Mutations at the interface of a helical minibinder and an actinomycete 5-formyltetrahydrofolate cyclo-ligase

The surface covered by the binder is built largely from one end of the target, 5-formyltetrahydrofolate cyclo-ligase from Actinomycetes. Its centre is a helix rich in arginine and alanine, so positive charges alternate with small, shallow greasy patches. To one side lie a proline-containing loop and a strand edge with exposed hydrophobic side chains. The binder is a minibinder of 66 residues that lays two helices across this surface. All structures and all changes in binding described here were computed with a structure prediction model; none was measured in the laboratory.

Target sequence: METDKAALRAQLRAARARRPAHDHAAVADAVRDHLLALPVLGSARRVATYLALPTEPSLAPLHEVLLGRGTEVVVPVVVDGESLDWVALTPGDTFTAGRLGILEPSGPRLGPGALAGVDLVLAPALAVDHAGHRLGQGAGYYDRALQGSRSPVCAVVFADELLPEVPHEPHDVPVQMAVTEQGVFRVPQA

Starting binder sequence: SRDERRRIIRRLNLQNLLREFYLYVQDVEHFMRENDDPEEREAMLDDAGDVVGSYAELMRAILERA

Predicted structure:
Amino acid sequence: METDKAALRAQLRAARARRPAHDHAAVADAVRDHLLALPVLGSARRVATYLALPTEPSLAPLHEVLLGRGTEVVVPVVVDGESLDWVALTPGDTFTAGRLGILEPSGPRLGPGALAGVDLVLAPALAVDHAGHRLGQGAGYYDRALQGSRSPVCAVVFADELLPEVPHEPHDVPVQMAVTEQGVFRVPQA
Amino acid sequence: SRDERRRIIRRLNLQNLLREFYLYVQDVEHFMRENDDPEEREAMLDDAGDVVGSYAELMRAILERA
């Protein structure tokens, strides 16, 4: 199982690294528009998102809108290399140098329990399947952070990363929907 | 200032690019440790060479931003 995941992750990361820069800008705008059309975001008071890595679909255009209208946006930071804490993102992209000069968001830290109060969780993924299984970055941070959470989870992937099937473990936490540049895809509920 | 903010964002993007490349290398290393098929190993290593070039292009793009 871990070998299958590592092979698939390497392939997906490679494809992302090859993706042209102009595609990223168009994808970021489309993802913003699709997410803002969701009713849950229209009335959201707090949303958990993340600071996308350079080859991930960017959420910067979405963050601009949410922060501009007073929605609380919380993003993860890794604590002790094993778990997530959450930081409220502030307008103006404020960051401070932490240990070893690594930049981290500078807003207030809310504690690992901060997810209990969020209206929607946007989760990073390299791929998601039609049953809602998400192939993450490999460290399991989101699966652990989402244990016991009742908030709906939306994976953010490129359209060609919505796959028929993704390797998964019983402890992996599935998502309820995925967003791509092509729209929002809801996982069928039983 | 705007210039200071731009410098901070560029440094953040470079930091995250290195982290992303490290995650790729970790997946390749894991694959190589667990896979004994010579053809699959060779294909992975050939692809990794191209991926290094792609990360170099990403780094260039970040550094050339005003």

In the starting design, helix 1 of the binder made most of the modelled contacts. Its Arg5 paired with the target's Asp93 and hydrogen-bonded to the backbone of Gly92, Leu12 and Gln15 lay against the strand residues Phe95, Ile102 and Leu103, and Glu20 hydrogen-bonded to Thr55 in the loop. Further along, Tyr24 and Asp27 met the target helix, with Asp27 forming salt bridges to Arg9 and Arg13. Helix 2 added Asp47, paired with the target's Arg18, and Met44, Val51, Ser54 and Tyr55, which rested on target alanines. Each design below was compared with the running best, which at first was this starting design.

The first design combined Arg11→Phe/Leu23→Ile/Met44→Phe. Predicted binding was much weaker, and the running best stood. In the running best, binder Arg11 lay against the target's Leu103, Met44 against Ala10, and Leu23 only grazed Arg13, Leu53 and Gln137. The model did not settle on a placement for the new design, so its contacts cannot be read. Two added phenylalanines may have been too bulky for the surface, but the three mutations were not separated.

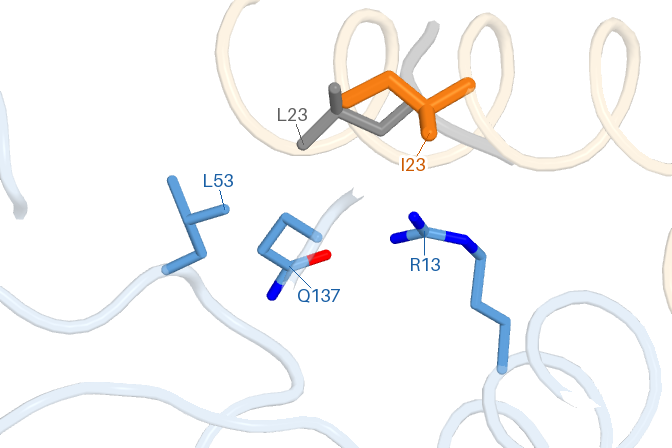
Binder mutation Leu23→Ile near target residues Arg13, Leu53 and Gln137, with the old side chain gray, the new one orange and the target blue. These views use one predicted model apiece and draw its polar contacts as dashes; a bond that most other predictions lack is treated as absent in the text.

Next came Leu12→Ile/Arg19→Gln, both in helix 1. Predicted binding was essentially unchanged, and the mutations were not carried forward. Leu12 had touched the target's Phe95 and Leu103; Ile12 kept only Leu103. Arg19 had little contact with Leu53, and Gln19 had none that lasted. Binder Gln15 also lost its packing on Ile102 and Leu103. Isoleucine is as greasy as leucine and similar in size, which probably explains why the exchange was tolerated.

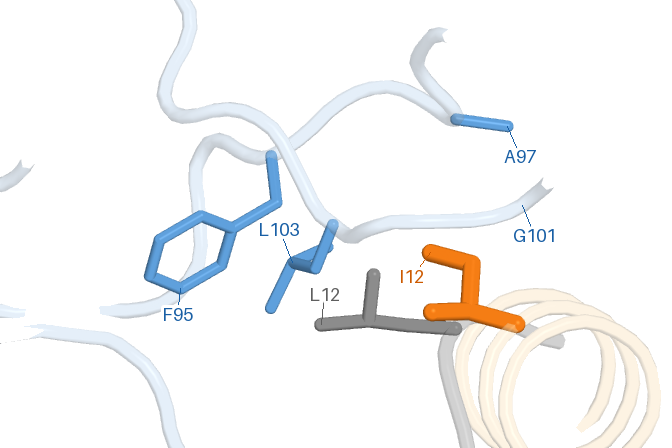
Binder mutation Leu12→Ile beside target residues Phe95, Ala97, Gly101 and Leu103.

The pair Tyr24→Met/Ser54→Tyr altered both helices. It was a poorer predicted binder, and the running best was kept. Tyr24 had spanned the target's Ala10 and Arg13, whereas Met24 reached only Arg13. Tyr54 gained ground, touching Arg16 and Thr55 as well as the Ala17 that Ser54 had met. Elsewhere, Leu17 lost Pro54 and Asp27 lost its packing on Ala10. The loss of an aromatic ring beside Arg13 may have cost more than the new tyrosine returned, although the pair was not split.

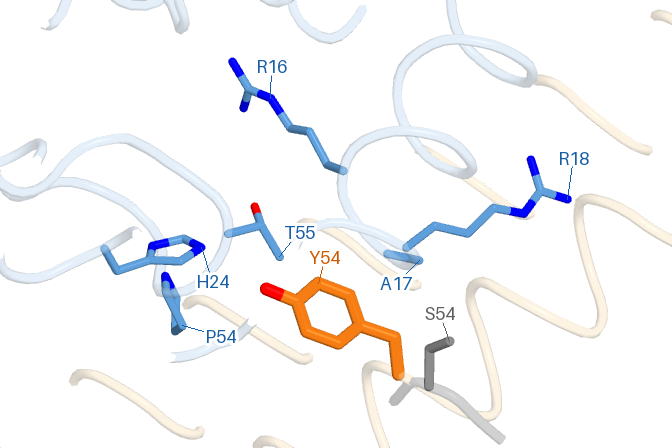
Binder mutation Ser54→Tyr among target residues Arg16, Ala17, Arg18, His24, Pro54 and Thr55.

Arg5→Tyr/His30→Phe/Asp47→Trp exchanged three polar side chains for aromatic ones. The combination was predicted to be strongly harmful and was dropped. Tyr5 held no lasting contact where Arg5 had met the target's Gly92 and Asp93. Trp47 lay on Gln11 and Ala14 instead of pairing with Arg18. Phe30 kept His30's contacts with Glu2 and Ala6 and added Thr3, so contact was not lacking there. The likeliest cause is the loss of two salt bridges, one at each end of the interface.

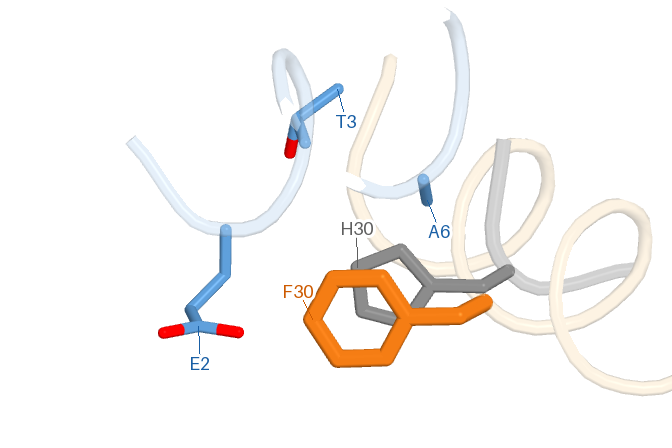
Binder mutation His30→Phe facing target residues Glu2, Thr3 and Ala6.

In the design with Ile8→Ser/Glu34→Asn, two positions of helix 1 changed. Predicted binding was reduced, and the running best remained in place. Residue 8 made only slight contact with the target's Phe95 and Leu103 both before and after, while Asn34 touched Thr3 more weakly than Glu34 had. New contacts from Gln15 to Gly101 and from Leu23 to Arg13 did not compensate. Serine is polar and small, and so probably suits the greasy strand less well than isoleucine, though Glu34→Asn may share the blame.

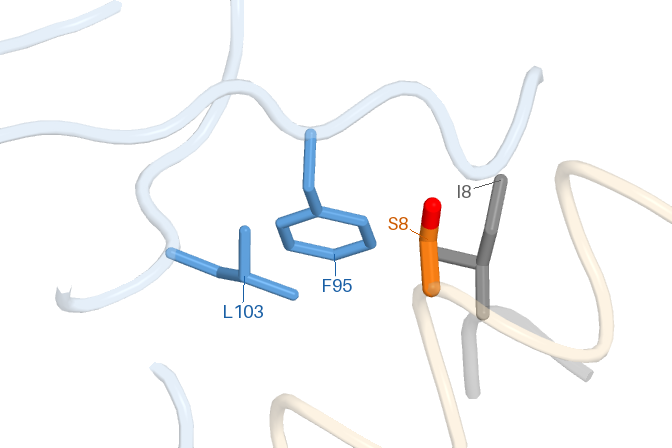
Binder mutation Ile8→Ser beside target residues Phe95 and Leu103.

Tyr24→Gln/Asp27→Gly/Asp47→Phe came next. The result was far inferior by the score, and nothing was carried forward. In the running best, Tyr24 covered the target's Ala10 and Arg13, Asp27 paired with Arg9 and Arg13, and Asp47 paired with Arg18. The altered binder had no reliable predicted placement. Removing two acids that face arginines offers a plausible reason, with the lost tyrosine a possible contributor.

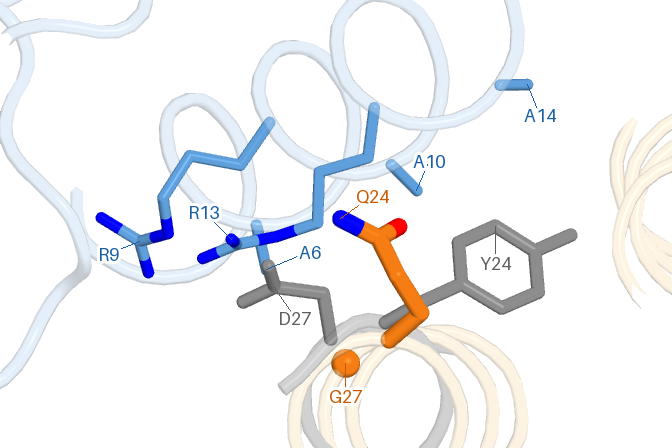
Binder mutations Tyr24→Gln and Asp27→Gly, laid onto the earlier design's pose, near target residues Ala6, Arg9, Ala10, Arg13 and Ala14.

The mutations Leu12→Met/Glu20→Lys/Tyr55→Trp were tested together. Predicted binding fell sharply, and the running best was retained. Glu20 had packed on the target's Leu53 and Thr55 and hydrogen-bonded to Thr55, Leu12 had met Phe95 and Leu103, and Tyr55 had rested on Ala17. No trustworthy arrangement emerged for the replacements. Reversing the charge at position 20 is the most drastic of the three changes and perhaps the most damaging, but no design isolated it.

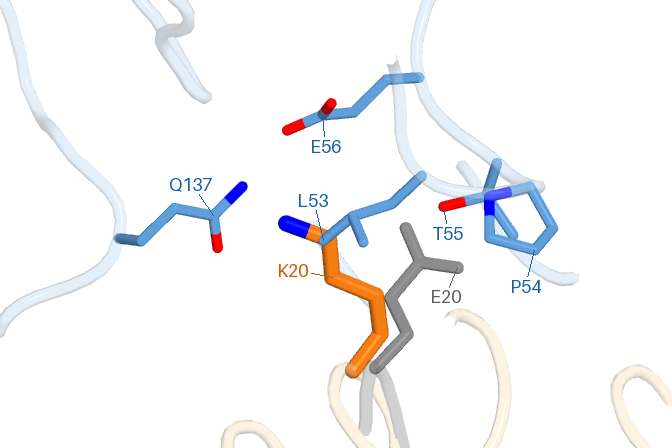
Binder mutation Glu20→Lys, laid onto the earlier design's pose, near target residues Leu53, Pro54, Thr55, Glu56 and Gln137.

Asn13→Met/Asp27→Tyr placed two larger side chains on helix 1. This was a much poorer predicted binder, and it was set aside. Asn13 had made only glancing contact with the target's Pro54, whereas Asp27 had lain against Ala6, Arg9 and Ala10 and paired with Arg9 and Arg13. The modelled pose was too uncertain to show what replaced them. An uncharged tyrosine cannot form those salt bridges, which probably mattered more than the change at the lightly used position 13.

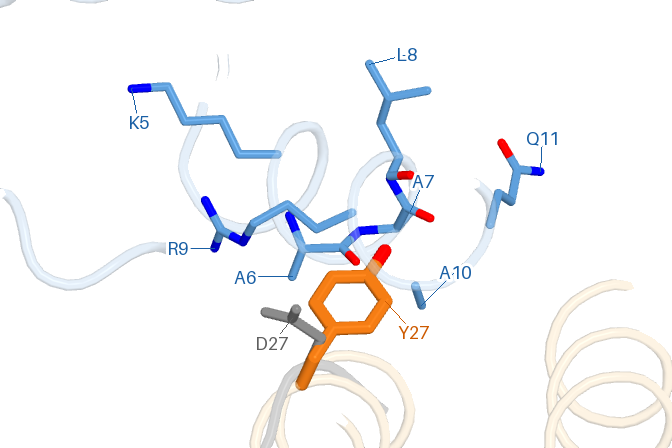
Binder mutation Asp27→Tyr, laid onto the earlier design's pose, near target residues Lys5, Ala6, Ala7, Leu8, Arg9, Ala10 and Gln11.

The set Arg5→Lys/Asn13→Phe/Tyr55→Ile followed. Predicted binding was again much weaker, and the running best did not change. Arg5 had held the target's Gly92 and Asp93, Asn13 had sat at the margin of Pro54, and Tyr55 had covered Ala17. How the new side chains would sit could not be judged, because the model was unsure of the complex. Lysine keeps the positive charge of arginine, so charge alone does not explain the drop; the bulky phenylalanine or the lost tyrosine ring may have contributed.

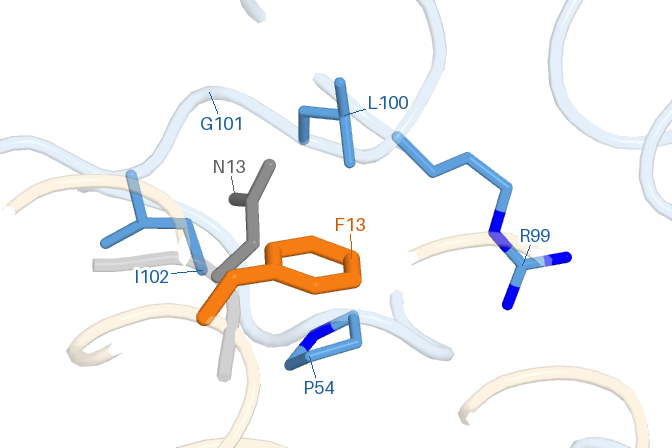
Binder mutation Asn13→Phe near target residues Pro54, Arg99, Leu100, Gly101 and Ile102.

Asn13→Asp/His30→Glu/Ser54→His changed three positions across both helices. Predicted binding was stronger, and this design became the running best. Asp13 still did little more than brush the target's Pro54. Glu30 kept Ala6 and formed a salt bridge with Arg9, although it also sat close to the like-charged Glu2. His54 added Arg18 to the Ala17 contact of Ser54, and binder Glu34 gained a hydrogen bond to Thr3. Added negative charge near an arginine-rich helix is a reasonable explanation, but the gain belongs to the three mutations jointly.

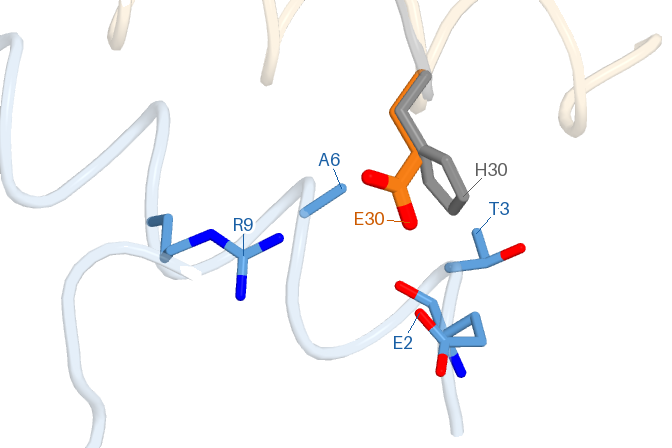
Binder mutation His30→Glu near target residues Glu2, Thr3, Ala6 and Arg9.

On that background, Arg33→Asp/Leu58→His was tried. The pair was superior by the score, and it too was carried forward as the running best. Residue 33 had no lasting contact with the target in either form. Leu58, in helix 2, had barely reached Thr55; His58 packed on Ala17, Ala21 and Thr55 and hydrogen-bonded to the backbone of Ala17 and Arg19. Binder Arg11 and Gln15 each lost a contact with the strand. The gain probably came from histidine, which can both pack and hydrogen-bond, though a longer-range effect of Asp33 cannot be excluded.

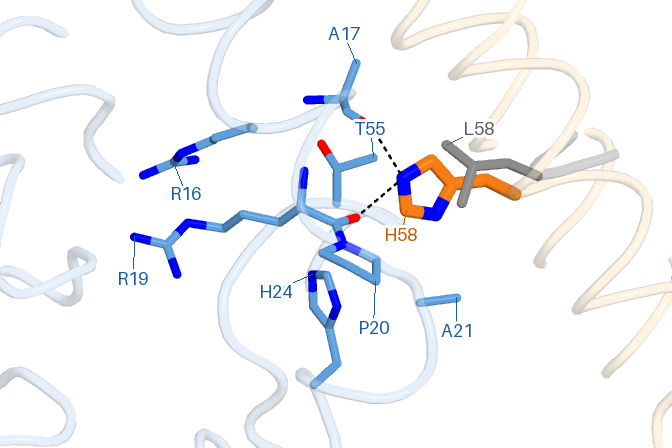
Binder mutation Leu58→His among target residues Arg16, Ala17, Arg19, Pro20, Ala21, His24 and Thr55.

Arg5→Lys/His58→Gly/Ile62→Met was then made in the new running best. Predicted binding was weaker, and the mutations were rejected. Lys5 lost Arg5's contacts with the target's Gly92, and Gly58 lost everything His58 had made with Ala17, Arg19, Ala21 and Thr55. Met62 did pack on Pro54, which Ile62 had scarcely touched, and Glu34 now packed on Thr3. Glycine has no side chain with which to replace the histidine contacts, a likely part of the cost alongside the change at position 5.

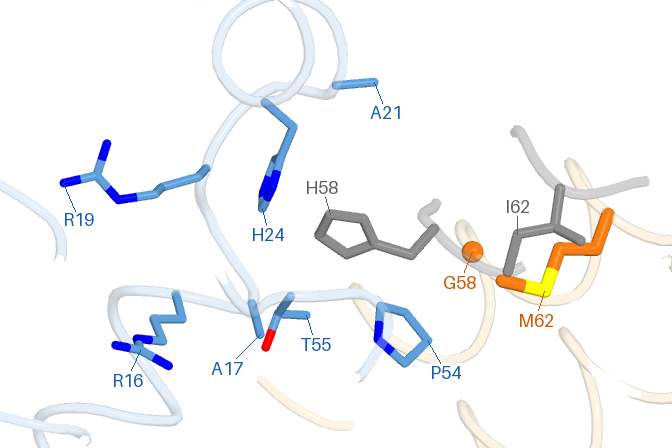
Binder mutations His58→Gly and Ile62→Met near target residues Arg16, Ala17, Arg19, Ala21, His24, Pro54 and Thr55.

Arg6→Ala/Leu17→Ile altered two more positions of helix 1. Together they were predicted to be harmless, and the running best was left as it was. Residue 6 had no steady contact with the target before or after, and Ile17 packed on Pro54 just as Leu17 had. A hydrogen bond from Glu34 to the backbone of Thr3 disappeared. The near-equal size and greasiness of leucine and isoleucine fit the lack of change.

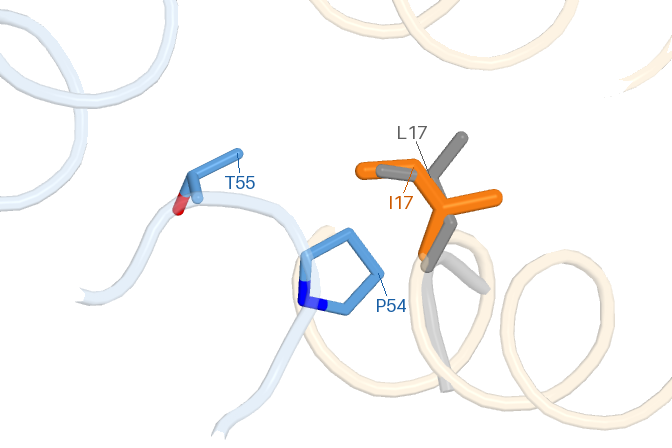
Binder mutation Leu17→Ile near target residues Pro54 and Thr55.

The combination Leu12→Ala/Asp50→Glu/Tyr55→Phe made three fairly conservative changes. Predicted binding stayed level, and none was adopted. Ala12 gave up the target's Phe95 but kept Leu103, Glu50 preserved the salt bridge with Arg18, and Phe55 still lay on Ala17. Charge at position 50 and an aromatic ring at position 55 were both retained, which probably explains the tolerance and suggests that the tyrosine hydroxyl is not essential.

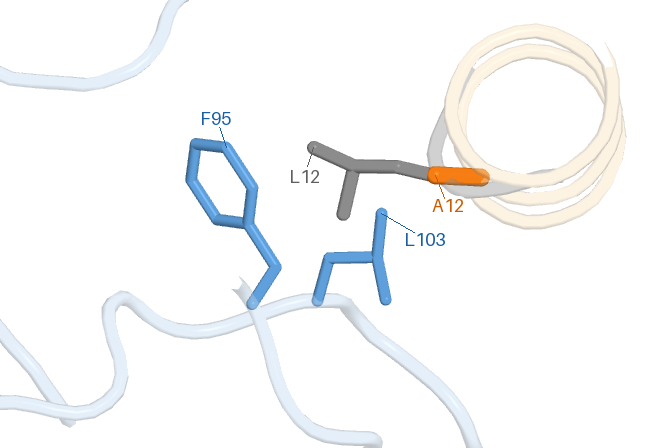
Binder mutation Leu12→Ala near target residues Phe95 and Leu103.

With Asp27→Tyr/Tyr55→Ser/His58→Ile, three interface positions were replaced at once. The design was a far poorer predicted binder, and the running best was unaffected. It lost any dependable pose, so only the old contacts can be described: Asp27 paired with the target's Arg9 and Arg13, Tyr55 on Ala17, and His58 bonded to the backbone of Ala17 and Arg19. Losing the acid opposite two arginines is again a likely factor, but the other two mutations could also have weakened the fit.

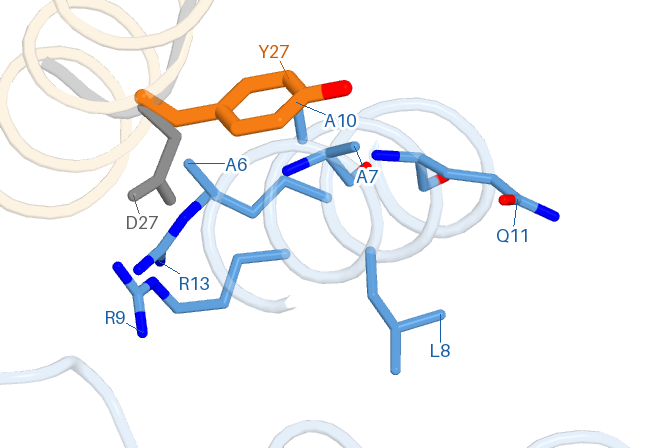
Binder mutation Asp27→Tyr, laid onto the earlier design's pose, near target residues Ala6, Ala7, Leu8, Arg9, Ala10, Gln11 and Arg13.

Leu17→Ile/Glu30→Val/Glu34→Ala removed two acids from helix 1. Predicted binding was unchanged, and the running best was kept. Val30 still packed on the target's Ala6 but lost the salt bridge with Arg9, along with the nearby like charge of Glu2. Ala34 packed on Thr3 without Glu34's hydrogen bonds, and Ile17 held Pro54. Relief from the repulsion with Glu2 may have offset the lost salt bridge. Whatever the balance, neither acid appears indispensable.

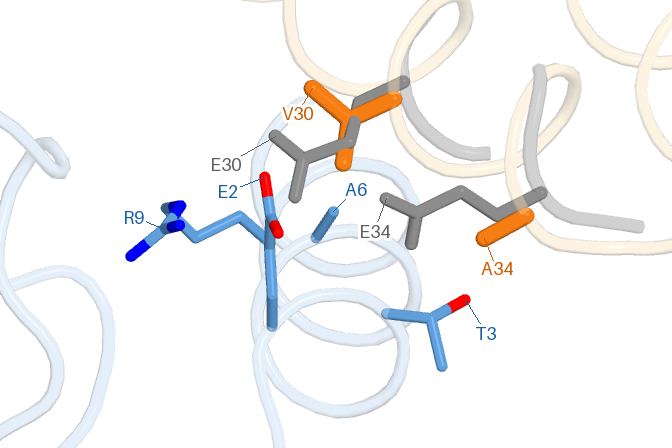
Binder mutations Glu30→Val and Glu34→Ala near target residues Glu2, Thr3, Ala6 and Arg9.

Val51→Pro/Tyr55→Gln fell one helical turn apart in helix 2. The pair was predicted to be severely harmful and was discarded. Val51 had packed on the target's Ala14 and Tyr55 on Ala17; the altered binder could not be placed with confidence. Proline tends to disrupt a helix when put within it, which may have disturbed the whole second helix, while glutamine also removed the ring at position 55.

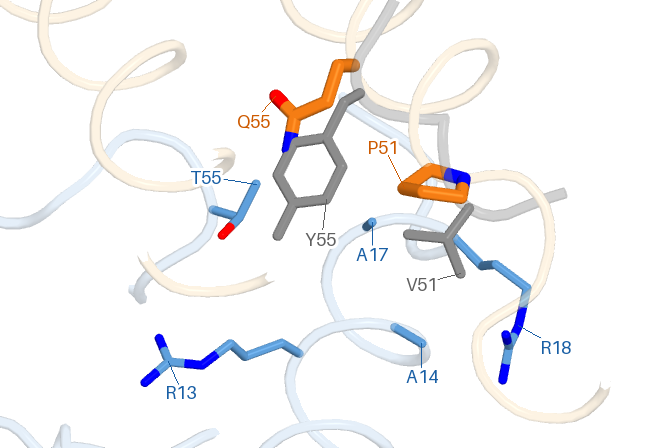
Binder mutations Val51→Pro and Tyr55→Gln near target residues Arg13, Ala14, Ala17, Arg18 and Thr55.

Arg19→Phe/Leu23→Glu/Asp27→Phe again changed helix 1 alone. Predicted binding was much reduced, and the running best survived. Phe19 gained the target's Leu53, and Phe27 packed on Ala6 and Ala10, but the salt bridges of Asp27 with Arg9 and Arg13 were gone. Glu23 only skimmed Arg13. Glu30 lost Ala6 and Arg9, and Phe31 lost Ala7. Greasy contact evidently did not make up for the missing charge pairs, if those were indeed the main loss.

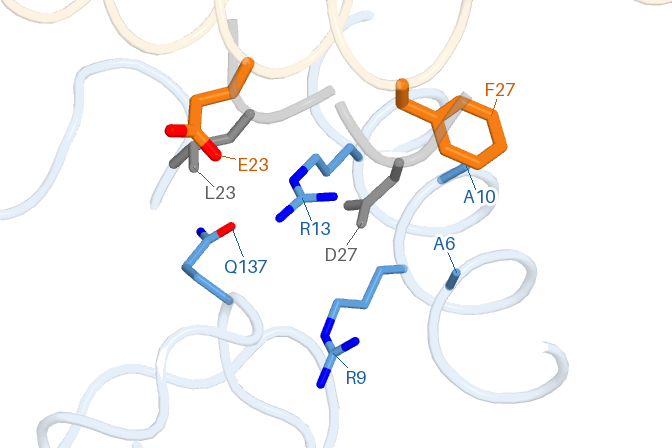
Binder mutations Leu23→Glu and Asp27→Phe near target residues Ala6, Arg9, Ala10, Arg13 and Gln137.

The overall best was therefore the design carrying Asn13→Asp/His30→Glu/Arg33→Asp/Ser54→His/Leu58→His. It is a better predicted binder than the starting design, and the model is confident of its interface.

Final binder sequence: SRDERRRIIRRLDLQNLLREFYLYVQDVEEFMDENDDPEEREAMLDDAGDVVGHYAEHMRAILERA

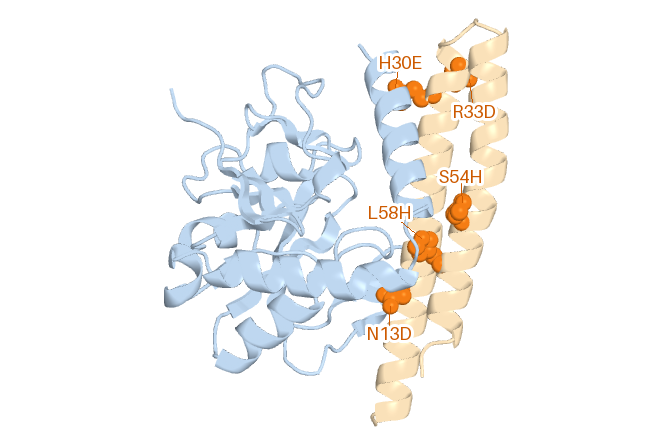
The whole final complex, with the target pale blue, the binder pale orange and the side chains that differ from the start shown as orange spheres.

Taken together, the predictions favor a binder that answers the target's arginines with acids. Asp27, facing Arg9 and Arg13, is the most consistent case: glycine, tyrosine and phenylalanine there all accompanied much weaker predicted binding, though always beside other mutations. Asp47, opposite Arg18, follows the same pattern with tryptophan and phenylalanine, while position 50 accepted glutamate for aspartate. The acids at 30 and 34 look optional, since valine and alanine served as well. Arginine is favored at position 5, where neither lysine nor tyrosine appeared in a successful combination, and Glu20 is best kept, on the evidence of a single combined test. Against the strand and the proline loop, positions 12 and 17 need only modest hydrophobic side chains, and position 8 probably also prefers a greasy one. Tyrosine is favored at 24 and a tyrosine or phenylalanine at 55. Histidine at 58 has the clearest support among the gains, while histidine at 54 shares its credit with two other mutations. The predictions advise against large hydrophobic residues at 13, proline at 51, and greasy replacements for acids that pair with arginine.